# Designing an antibody Fv against a DUF1543 domain

The target is a DUF1543 domain-containing protein from Neisseriales, and the sequence may be only one domain of it. The binder is an antibody Fv with a heavy chain (HC) and a light chain (LC), each numbered sequentially rather than by an antibody scheme.

Target sequence: MKLFIIHVGYYDYDIGMYELHSQFLVASDTAAAAKAKVMAKDVFKAKQMHIDGIQEINQVEGYSLSLQPSTQHIENKIYNYSEIKAL

Starting design: VH: EVQLQQSGPGLVKPSQTLSLTCAISGDSDSGDIVSWNWIRQSPSRGLEWLGRTYYHSKWKNDYAVSVKSRITINPDTSKNQFSLQLNSVTPEDTAVYYCARYSSKFLLGLQIKVQQVWGQGTMVTVSS VL: QAVVTQPASVSGSPGQSITISCTGTSSDVGNYRRFSWYQQHPGKAPKLIIYEVSIRPSGISYRFSGSKSGNTASLTISGLQAEDEANYYCSSSGKYRSFGGGTKVTVL

A model of the two together, with the target as the first chain:
């Protein structure tokens, strides 16, 4: 089980008339499986997204990545601008 | 939890310019991709999207065909506001005017959020 | 230019499901045909309840669902409740946004 970043392009005509770019984080055994997971998402289909890049992330700043299954939900933390400024 | 607060006159004479302001307050998520919209509602035309402004390299506008020759939407980042000007108004421009913030966010692989925040509405009457 | 049409009214009893249709013209096919639904109670601004045909924004009850077949979008309200009595607008989006005429939902 590996970590992938799937880069996508799409248009959101509720926002504006320009191409947007976003990323999905995906846990998968292969790049092909990661691609398939992203293409199956409702939002990918609804926005008619396309994949413009795939990154397999195996090491960050000298640390090797290892993904472990979790039996409980662990919430990801999101910091807003005010919280970032207070760090 | 962004909030929008509208202001501007409720009565405008025919042939004059309608001017409304929408003030933005509260915290947004970092990385929001946003457009700033004006919509109006009347018994005769129902809901009618008038136009938007958004930033991509520079501020850009899209305006509804029906009002394109008369409308201007301007951001004012220094005051955290955006405005509507509609020139040469007639009684057919009588409506409740809404500002709205449309936003989208990608949460680094978790999900894409879509949100719309609407102002409280401003009744504008165009009458002598 | 997207033009969308809705029925003027729909009614149902508490606990039932109702469906509101929204039909666009064939000239609206392609990238400019995306459907959204809005709920509006009297005296209040419209509230987005469905976007991109079928996706609920955060905080919207699972009783609301959307679908599309051809040029017709549908909003379904399951488990109808008194608070669902409101006007409902469909909208198609693109370079220009278009709204339907609205459907008044009455809870009997």
């Amino acid at each position: 089980m590996k970590l992938f970043i799937i880069h996508v392009g799409y248009y959101d005509y509720d926002i504006g008339m320009y191409e947007l770019h976003s990323q999905f984080l995906v846990a998968s055994d292969t790049a092909a499986a990661a691609k398939a997971k992203v293409m199956a998402k409702d939002v990918f289909k609804a926005k008619q997204m396309h994949i413009d890049g795939i990154q397999e992330i195996n090491q960050v700043e000298g640390y090797s990545l290892s993904l472990q299954p979790s039996t409980q939900h662990i919430e990801n933390k999101i910091y807003n601008y005010s919280e970032i400024k207070a760090l | 939890e962004v909030q929008l607060q509208q202001s501007g006159p409720g009565l405008v004479k025919p042939s004059q310019t309608l001017s409304l302001t929408c003030a933005i307050s509260g915290d947004s998520d970092s990385g929001d991709i946003v457009s700033w919209n004006w919509i109006r509602q009347s018994p005769s035309r129902g809901l009618e999207w008038l136009g938007r402004t958004y930033y991509h390299s520079k501020w850009k506008n899209d305006y509804a065909v029906s009002v394109k020759s008369r409308i201007t939407i301007n951001p004012d980042t220094s005051k955290n506001q955006f405005s509507l000007q509609l020139n040469s108004v007639t009684p057919e421009d009588t409506a409740v005017y809404y500002c709205a913030r449309y936003s989208s966010k990608f949460l680094l692989g978790l999900q894409i959020k879509v949100q719309q925040v609407w102002g409280q509405g401003t009744m504008v009457t165009v009458s002598s | 230019q997207a033009v969308v049409t809705q029925p003027a009214s729909v009614s149902g009893s508490p606990g039932q499901s109702i469906t509101i249709s929204c039909t666009g013209t064939s000239s609206d096919v392609g990238n400019y045909r995306r459907f959204s639904w809005y709920q509006q109670h009297p005296g209040k601004a419209p509230k987005l309840i469905i976007y991109e045909v079928s996706i609920r924004p955060s905080g919207i009850s699972y009783r609301f669902s959307g679908s599309k077949s051809g040029n017709t979008a549908s909003l379904t309200i399951s488990g109808l409740q008194a608070e669902d009595e409101a006007n409902y607008y469909c909208s198609s989006s693109g370079k220009y946004r278009s709204f339907g005429g609205g459907t008044k939902v009455t809870v009997l």

All structures and binding effects here are a computer model's estimates, not measurements.

The starting design sits over the target's Asp12–Tyr18 loop. HC Ser35, Arg52 and Tyr54 hydrogen-bond to that loop's backbone, and LC Arg97 forms a salt bridge with target Asp14. CDR-H3 reaches further, laying HC Phe106 and Leu108 along the target's Ser22–Leu25 strand and HC Ile112 against its helical Val43 and Lys47. Each mutant is made from the running best and compared with it.

## 1. HC Y54I/F106D/L108I

Note that HC Y54I/F106D/L108I is predicted to weaken affinity for the target. The mutant cannot be placed reliably, so its contacts are unknown. It gives up HC Tyr54, which lies against target Gly16 and Tyr18 and bonds to the Met17 backbone, and it puts a charge where HC Phe106 meets target Phe24. Either could be costly, and Ile108 cannot be judged separately. The starting design remains the running best.

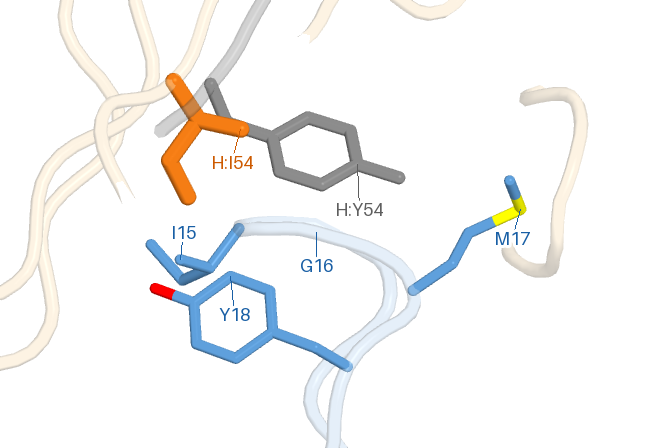
HC Y54I beside target Ile15, Gly16, Met17 and Tyr18; in close-ups the old side chain is gray, the new one orange and the target's residues blue. Here and below, any dashes link polar atoms that lie close in one sampled model; only those that persist from model to model count as bonds in the text.

## 2. HC L108Q

The HC L108Q form is predicted to grip the target about as tightly. Leucine rests on target Leu25, whereas the polar glutamine only grazes target Gln23. That hydrophobic contact apparently contributes little in this design. The substitution is not kept.

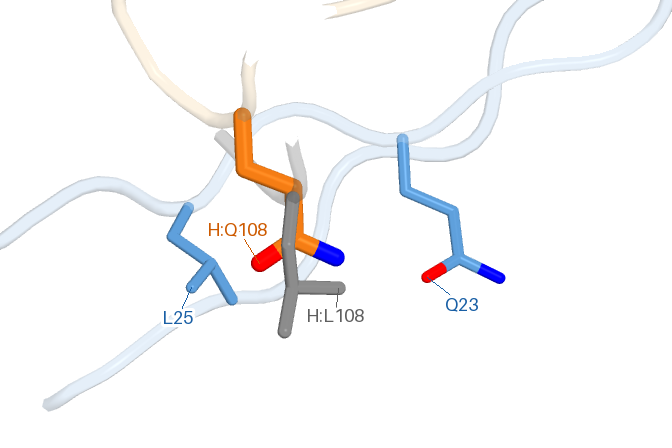
HC L108Q with target Gln23 and Leu25.

## 3. HC S28T/L110G

For this binder, HC S28T/L110G is predicted to help binding. Position 28, in CDR-H1, has no steady contact before or after. In CDR-H3, Leu110 has none either, while Gly110 brushes target Phe24 and Val43.

New hydrogen bonds appear elsewhere, from HC Ser35 to the target Ile15 backbone and between the backbones of HC Leu108 and target Leu25. A small, flexible glycine may let the loop settle against the strand, though its effect is not separated from that of Thr28. Both substitutions enter the running best.

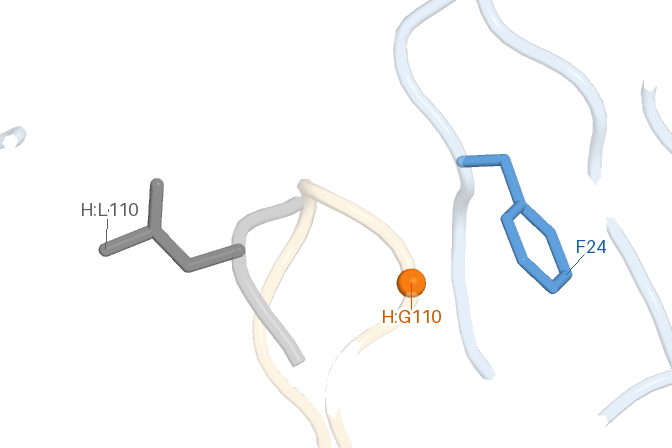
HC L110G near target Phe24, with the old binder laid onto the new pose.

## 4. HC F106I

Should HC F106I be adopted, the target is expected to be held more tightly. Phenylalanine touches target Ser22, Gln23, Phe24 and Met49. Isoleucine keeps Phe24 and trades the others for Tyr10 and Lys47, while the HC Gly109 backbone gains a hydrogen bond to target Lys41.

This lone substitution earns the credit. A compact, branched hydrophobic side chain probably fits between strand and helix better than a flat ring does. Ile106 is carried forward.

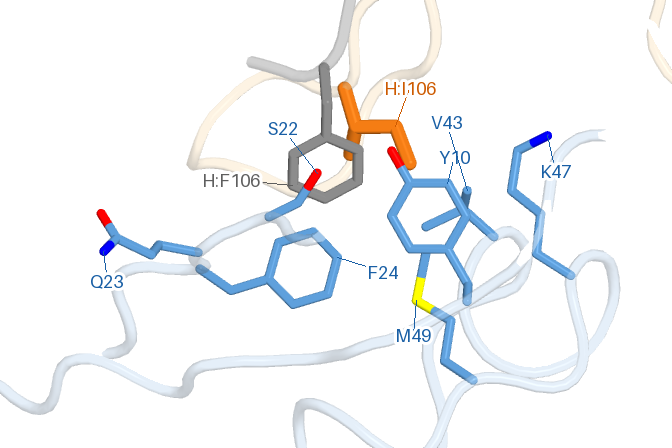
HC F106I among target Tyr10, Ser22, Gln23, Phe24, Val43, Lys47 and Met49.

## 5. HC D29E/G110N

With HC D29E/G110N, predicted affinity weakens. Glu29 loses the aspartate's faint contact with target Tyr81. Asn110 presses against target Phe24, where glycine only skims Phe24, Lys41 and Val43.

The backbone bond between HC Leu108 and target Leu25 disappears, as do the CDR-H1 bonds from HC Asp27 to target Ser82 and HC Ser30 to the target Tyr79 backbone. Each substitution may disturb its own loop, and neither is kept.

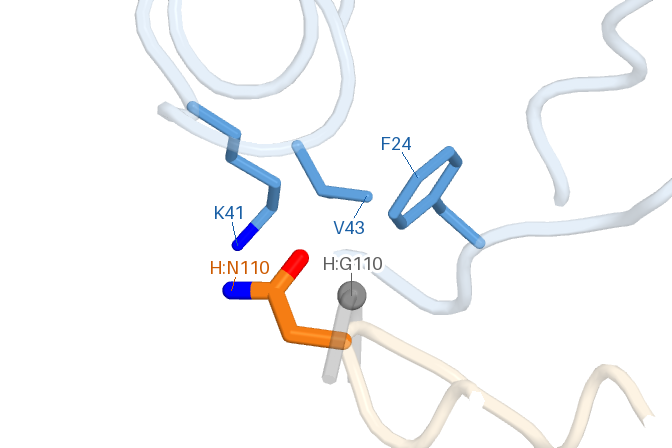
HC G110N with target Phe24, Lys41 and Val43.

## 6. HC G109S, LC G94T

The form carrying HC G109S and LC G94T is modelled as gripping about as tightly. Ser109 preserves the hydrogen bond to target Lys41, which needs only the binder's backbone. In CDR-L3, Thr94 retains a light touch on target Tyr13 but not Met17. Other contacts lapse, including the bond from HC Ser104 to target Asp12, at no evident cost. The running best stands.

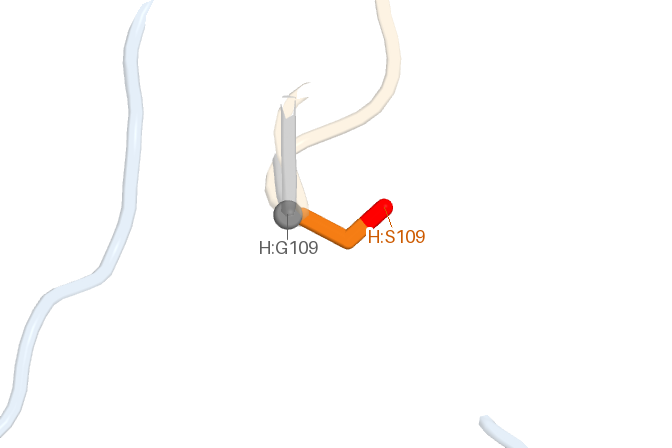
HC G109S, with no target residue close enough to be drawn.

## 7. HC Y102R

For this binder, HC Y102R is predicted to be roughly binding-neutral. Tyrosine at this CDR-H3 position leans on target Asp14. Arginine forms a salt bridge with it and also reaches target Ile15.

However, HC Ser104 and LC Tyr51 lose their hydrogen bonds to target Asp12, and LC Arg34 loses its bond to the target Tyr11 backbone. These losses plausibly cancel the new charge pair. The running best keeps Tyr102.

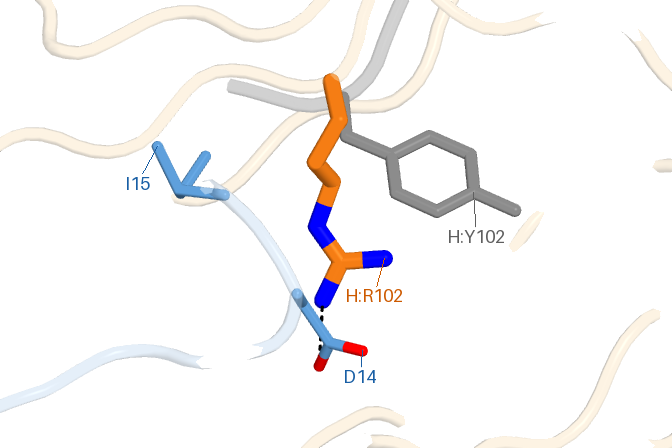
HC Y102R with target Asp14 and Ile15.

## 8. HC Q116K, LC S93A

Should HC Q116K and LC S93A be adopted, the predicted hold stays about the same. HC Gln116 has no steady partner, while lysine there makes a salt bridge with target Asp14. LC Ala93 still touches target Tyr13 but lacks the hydroxyl that bonds to Asp14.

One polar interaction thus replaces another, perhaps an even trade. LC Glu52 also ends up near the like-charged Asp14 and loses its close fit with target Lys47. Neither substitution is kept.

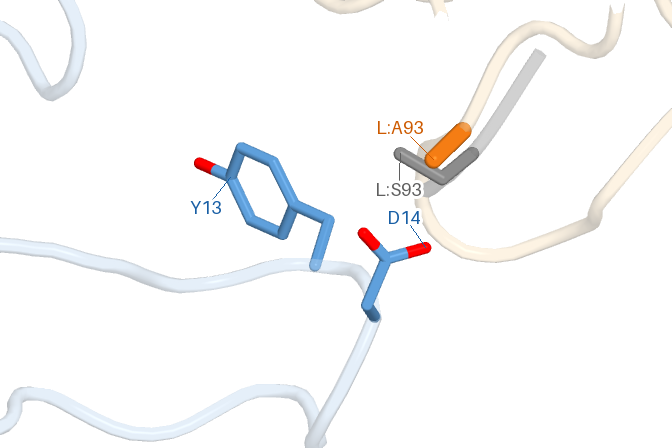
LC S93A with target Tyr13 and Asp14.

## 9. HC I33V/S104A/L108I

Note that HC I33V/S104A/L108I leaves predicted affinity essentially as is. Val33 covers target Ile15 and Leu20 as isoleucine does. Ala104 gives up the hydrogen bond to target Asp12 and only grazes Asp12 and Ile15. Ile108 loses target Gln23 but retains both side-chain contact and backbone bonding with Leu25. These conservative substitutions seem tolerated, and the running best is unchanged.

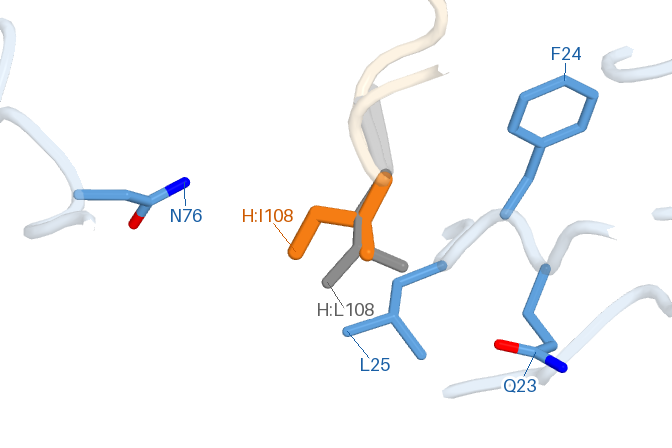
HC L108I with target Gln23, Phe24, Leu25 and Asn76.

## 10. HC S104L/I112L, LC N31K

The form with HC S104L/I112L and LC N31K is predicted to grip more tightly. Leu104 exchanges serine's hydrogen bond to target Asp12 for broad contact with Tyr10, Asp12 and Ile15. Leu112 keeps target Val43 and adds Lys47, whose long aliphatic stem suits a hydrophobic neighbor. LC position 31 has no steady contact either way.

Around the target Asp14 backbone, HC Arg52 gains a bond and HC Ser35 loses one. Better filling by the leucines is the likeliest explanation, although no substitution is isolated. All three are carried forward.

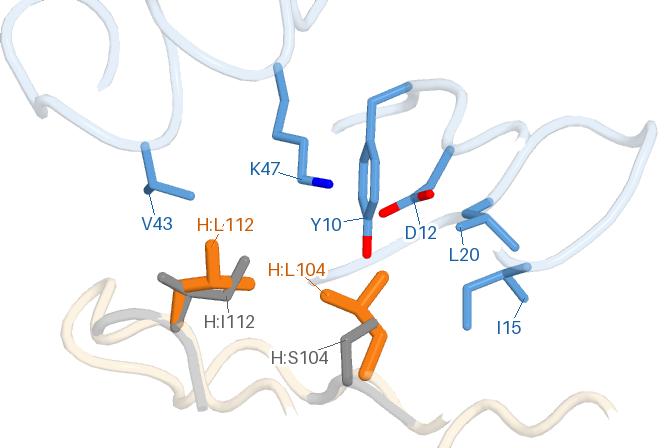
HC S104L/I112L with target Tyr10, Asp12, Ile15, Leu20, Val43 and Lys47.

## 11. HC R52N/H56T, LC E52G

For this binder, HC R52N/H56T with LC E52G is predicted to hinder binding. HC Arg52 bonds to the backbone of target Tyr13 and Asp14 and lies along Ile15 and Gly16. The shorter asparagine only bonds to the Ile15 backbone. HC Thr56 loses histidine's contact with target Tyr18.

LC Gly52 removes a like-charge encounter with target Asp12, but also the salt bridge to Lys47. New contacts from HC Tyr54, Lys60 and Asp62 to target Met17 and Tyr18 apparently fail to compensate. The mutant is set aside.

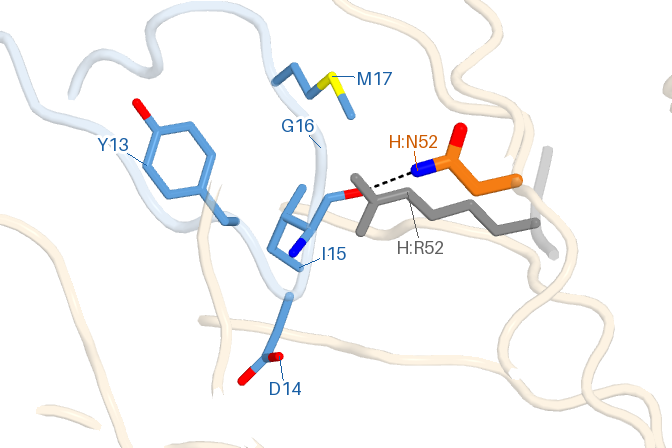
HC R52N along target Tyr13, Asp14, Ile15, Gly16 and Met17.

## 12. HC L104G/G110L

Should HC L104G/G110L be adopted, the target is expected to be held far more weakly. Gly104 vacates the space beside target Tyr10 and Asp12, leaving only a faint touch on Ile15. Leu110 grazes target Asn76 instead of Phe24, Lys41 and Val43.

HC Leu108 loses target Gln23, and CDR-H1 contacts rearrange. The result fits a need for bulk at 104 and little at 110, without showing which matters more. The running best keeps Leu104 and Gly110.

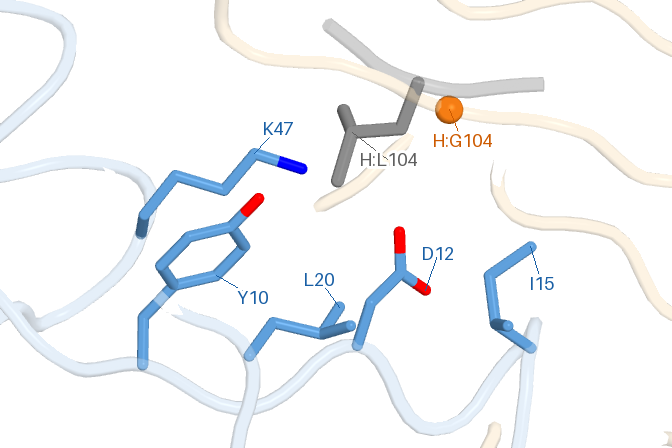
HC L104G with target Tyr10, Asp12, Ile15, Leu20 and Lys47.

## 13. HC Y54D/I106V

With HC Y54D/I106V, predicted affinity weakens greatly. Asp54 merely skims target Ile15, Gly16 and Tyr18, with neither tyrosine's ring nor its bond to the Met17 backbone. It also brings negative charge toward an acidic loop. Val106 touches target Ser22 instead of Tyr10 and Phe24, so it may be too short to reach those rings. CDR-H1 loses its bonds to target Tyr79 and Ser82 as well. Neither substitution is kept.

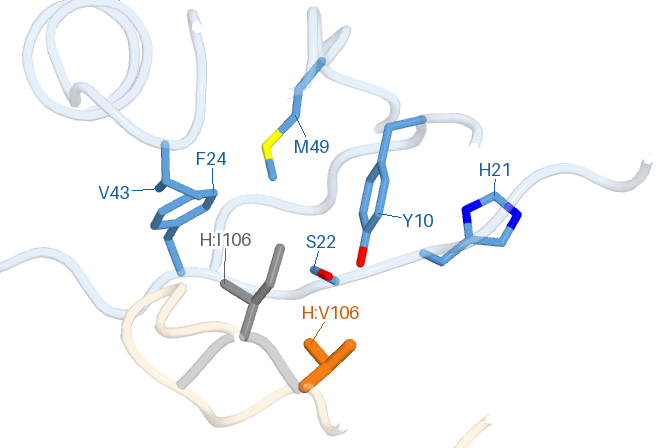
HC I106V with target Tyr10, His21, Ser22, Phe24, Val43 and Met49.

## 14. HC Y54W, LC K95M

The form with HC Y54W and LC K95M is computed to grip less tightly. Tryptophan covers target Gly16, Met17 and Tyr18 but lacks tyrosine's hydrogen bond to the Met17 backbone. LC Met95 rests on target Met17 just as lysine does, while LC Ser93 loses its bond to target Asp14. A larger ring seems not to repay the lost polar contacts, though removing the lysine's charge could also matter. The running best stands.

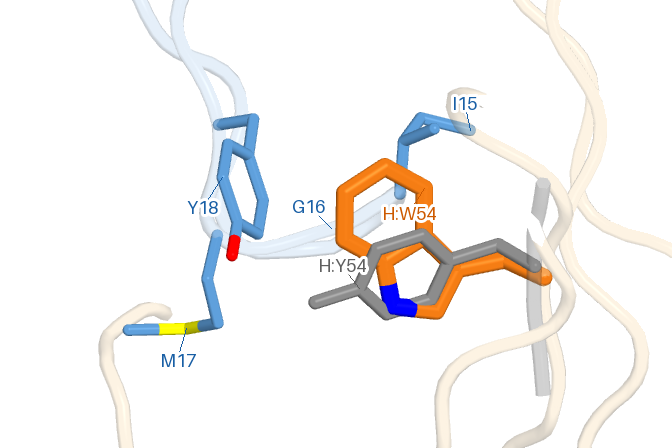
HC Y54W with target Ile15, Gly16, Met17 and Tyr18.

## 15. HC D27N/Y54H/K105I

For this binder, HC D27N/Y54H/K105I is predicted to hinder binding. Asn27 preserves the hydrogen bond to target Ser82, and Ile105 loses only a faint contact with target Ile78. His54 still lies against target Gly16 and Tyr18, but again the Met17 backbone bond is missing.

HC Ser35 and Arg52 shift their backbone partners, and HC Leu112 loses target Lys47. Position 54 is a reasonable suspect, although it never changes alone. The mutant is set aside.

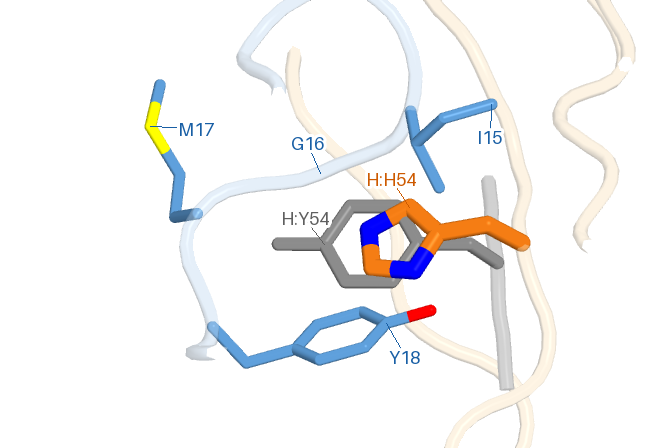
HC Y54H with target Ile15, Gly16, Met17 and Tyr18.

## 16. HC Y102R, LC I55R

Should HC Y102R and LC I55R be adopted, the target is expected to be held more tightly. HC Tyr102 now only brushes target Asp14 and Ile15, whereas arginine lies against both and forms a salt bridge with Asp14. In CDR-L2, Ile55 has no steady contact, while Arg55 lightly touches target Asp42, Val43 and Ala46. LC Tyr51 loses its contacts with target Asp12 and Asp14.

Y102R alone makes little predicted difference in mutant 7. Here it may displace less, since Leu104 has already replaced a hydrogen-bonding serine, or Arg55 may help through attraction to Asp42. The comparison cannot distinguish these explanations. Both substitutions are carried forward.

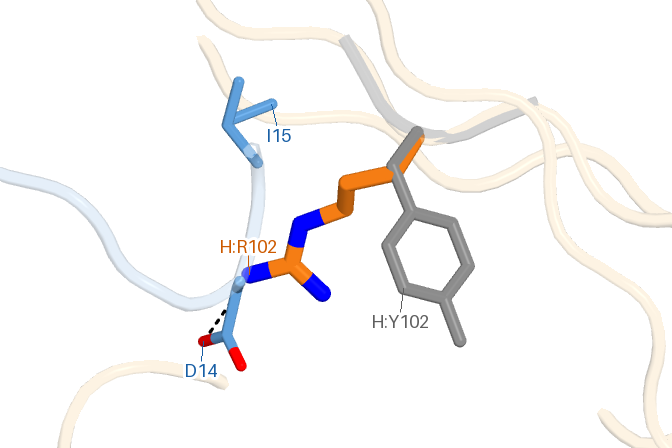
HC Y102R with target Asp14 and Ile15.

## The resulting design

Mutant 16 is the overall best, carrying HC S28T/Y102R/S104L/F106I/L110G/I112L and LC N31K/I55R. Its interface is modelled with confidence, and its predicted binding is far better than that of the starting design.

Final design: VH: EVQLQQSGPGLVKPSQTLSLTCAISGDTDSGDIVSWNWIRQSPSRGLEWLGRTYYHSKWKNDYAVSVKSRITINPDTSKNQFSLQLNSVTPEDTAVYYCARRSLKILLGGQLKVQQVWGQGTMVTVSS VL: QAVVTQPASVSGSPGQSITISCTGTSSDVGKYRRFSWYQQHPGKAPKLIIYEVSRRPSGISYRFSGSKSGNTASLTISGLQAEDEANYYCSSSGKYRSFGGGTKVTVL

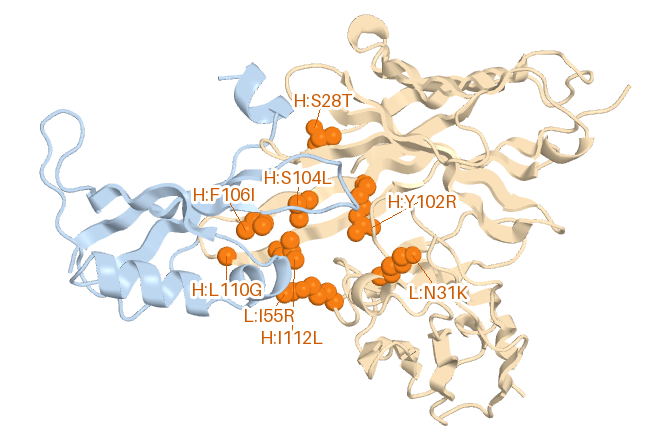
The whole final complex, with the target pale blue, the binder pale orange and side chains that differ from the start as orange spheres.

## What this target wants from a binder

At the target's Asp12–Tyr18 loop, the predictions favor hydrogen bonds to the backbone from HC Ser35, Arg52 and Tyr54. Tyrosine suits position 54 because it offers both a ring and a hydroxyl. Target Asp14 is met by LC Ser93 and Arg97 and by HC Arg102, though an added salt bridge may gain nothing if it displaces other bonds.

Across the target's strands and neighboring helix, they favor medium-sized aliphatic side chains: HC Leu104 by target Ile15, HC Ile106 by target Tyr10 and Phe24, and HC Leu112 by target Val43 and Lys47. Glycine is favored at HC 110, probably letting the backbone at 108 and 109 bond to target Leu25 and Lys41. The side chains at those two positions appear more forgiving. At the edges, the favored design retains CDR-H1 bonds to target Tyr79, Tyr81 and Ser82 and the salt bridge from LC Glu52 to target Lys47.

The predictions argue against replacing HC Tyr54, shortening HC Arg52, shrinking HC Leu104 or Ile106, putting an acid at HC 106, or enlarging HC Gly110. These cautions come from combined substitutions, so they are inferences. Only HC F106I is shown to improve predicted binding on its own.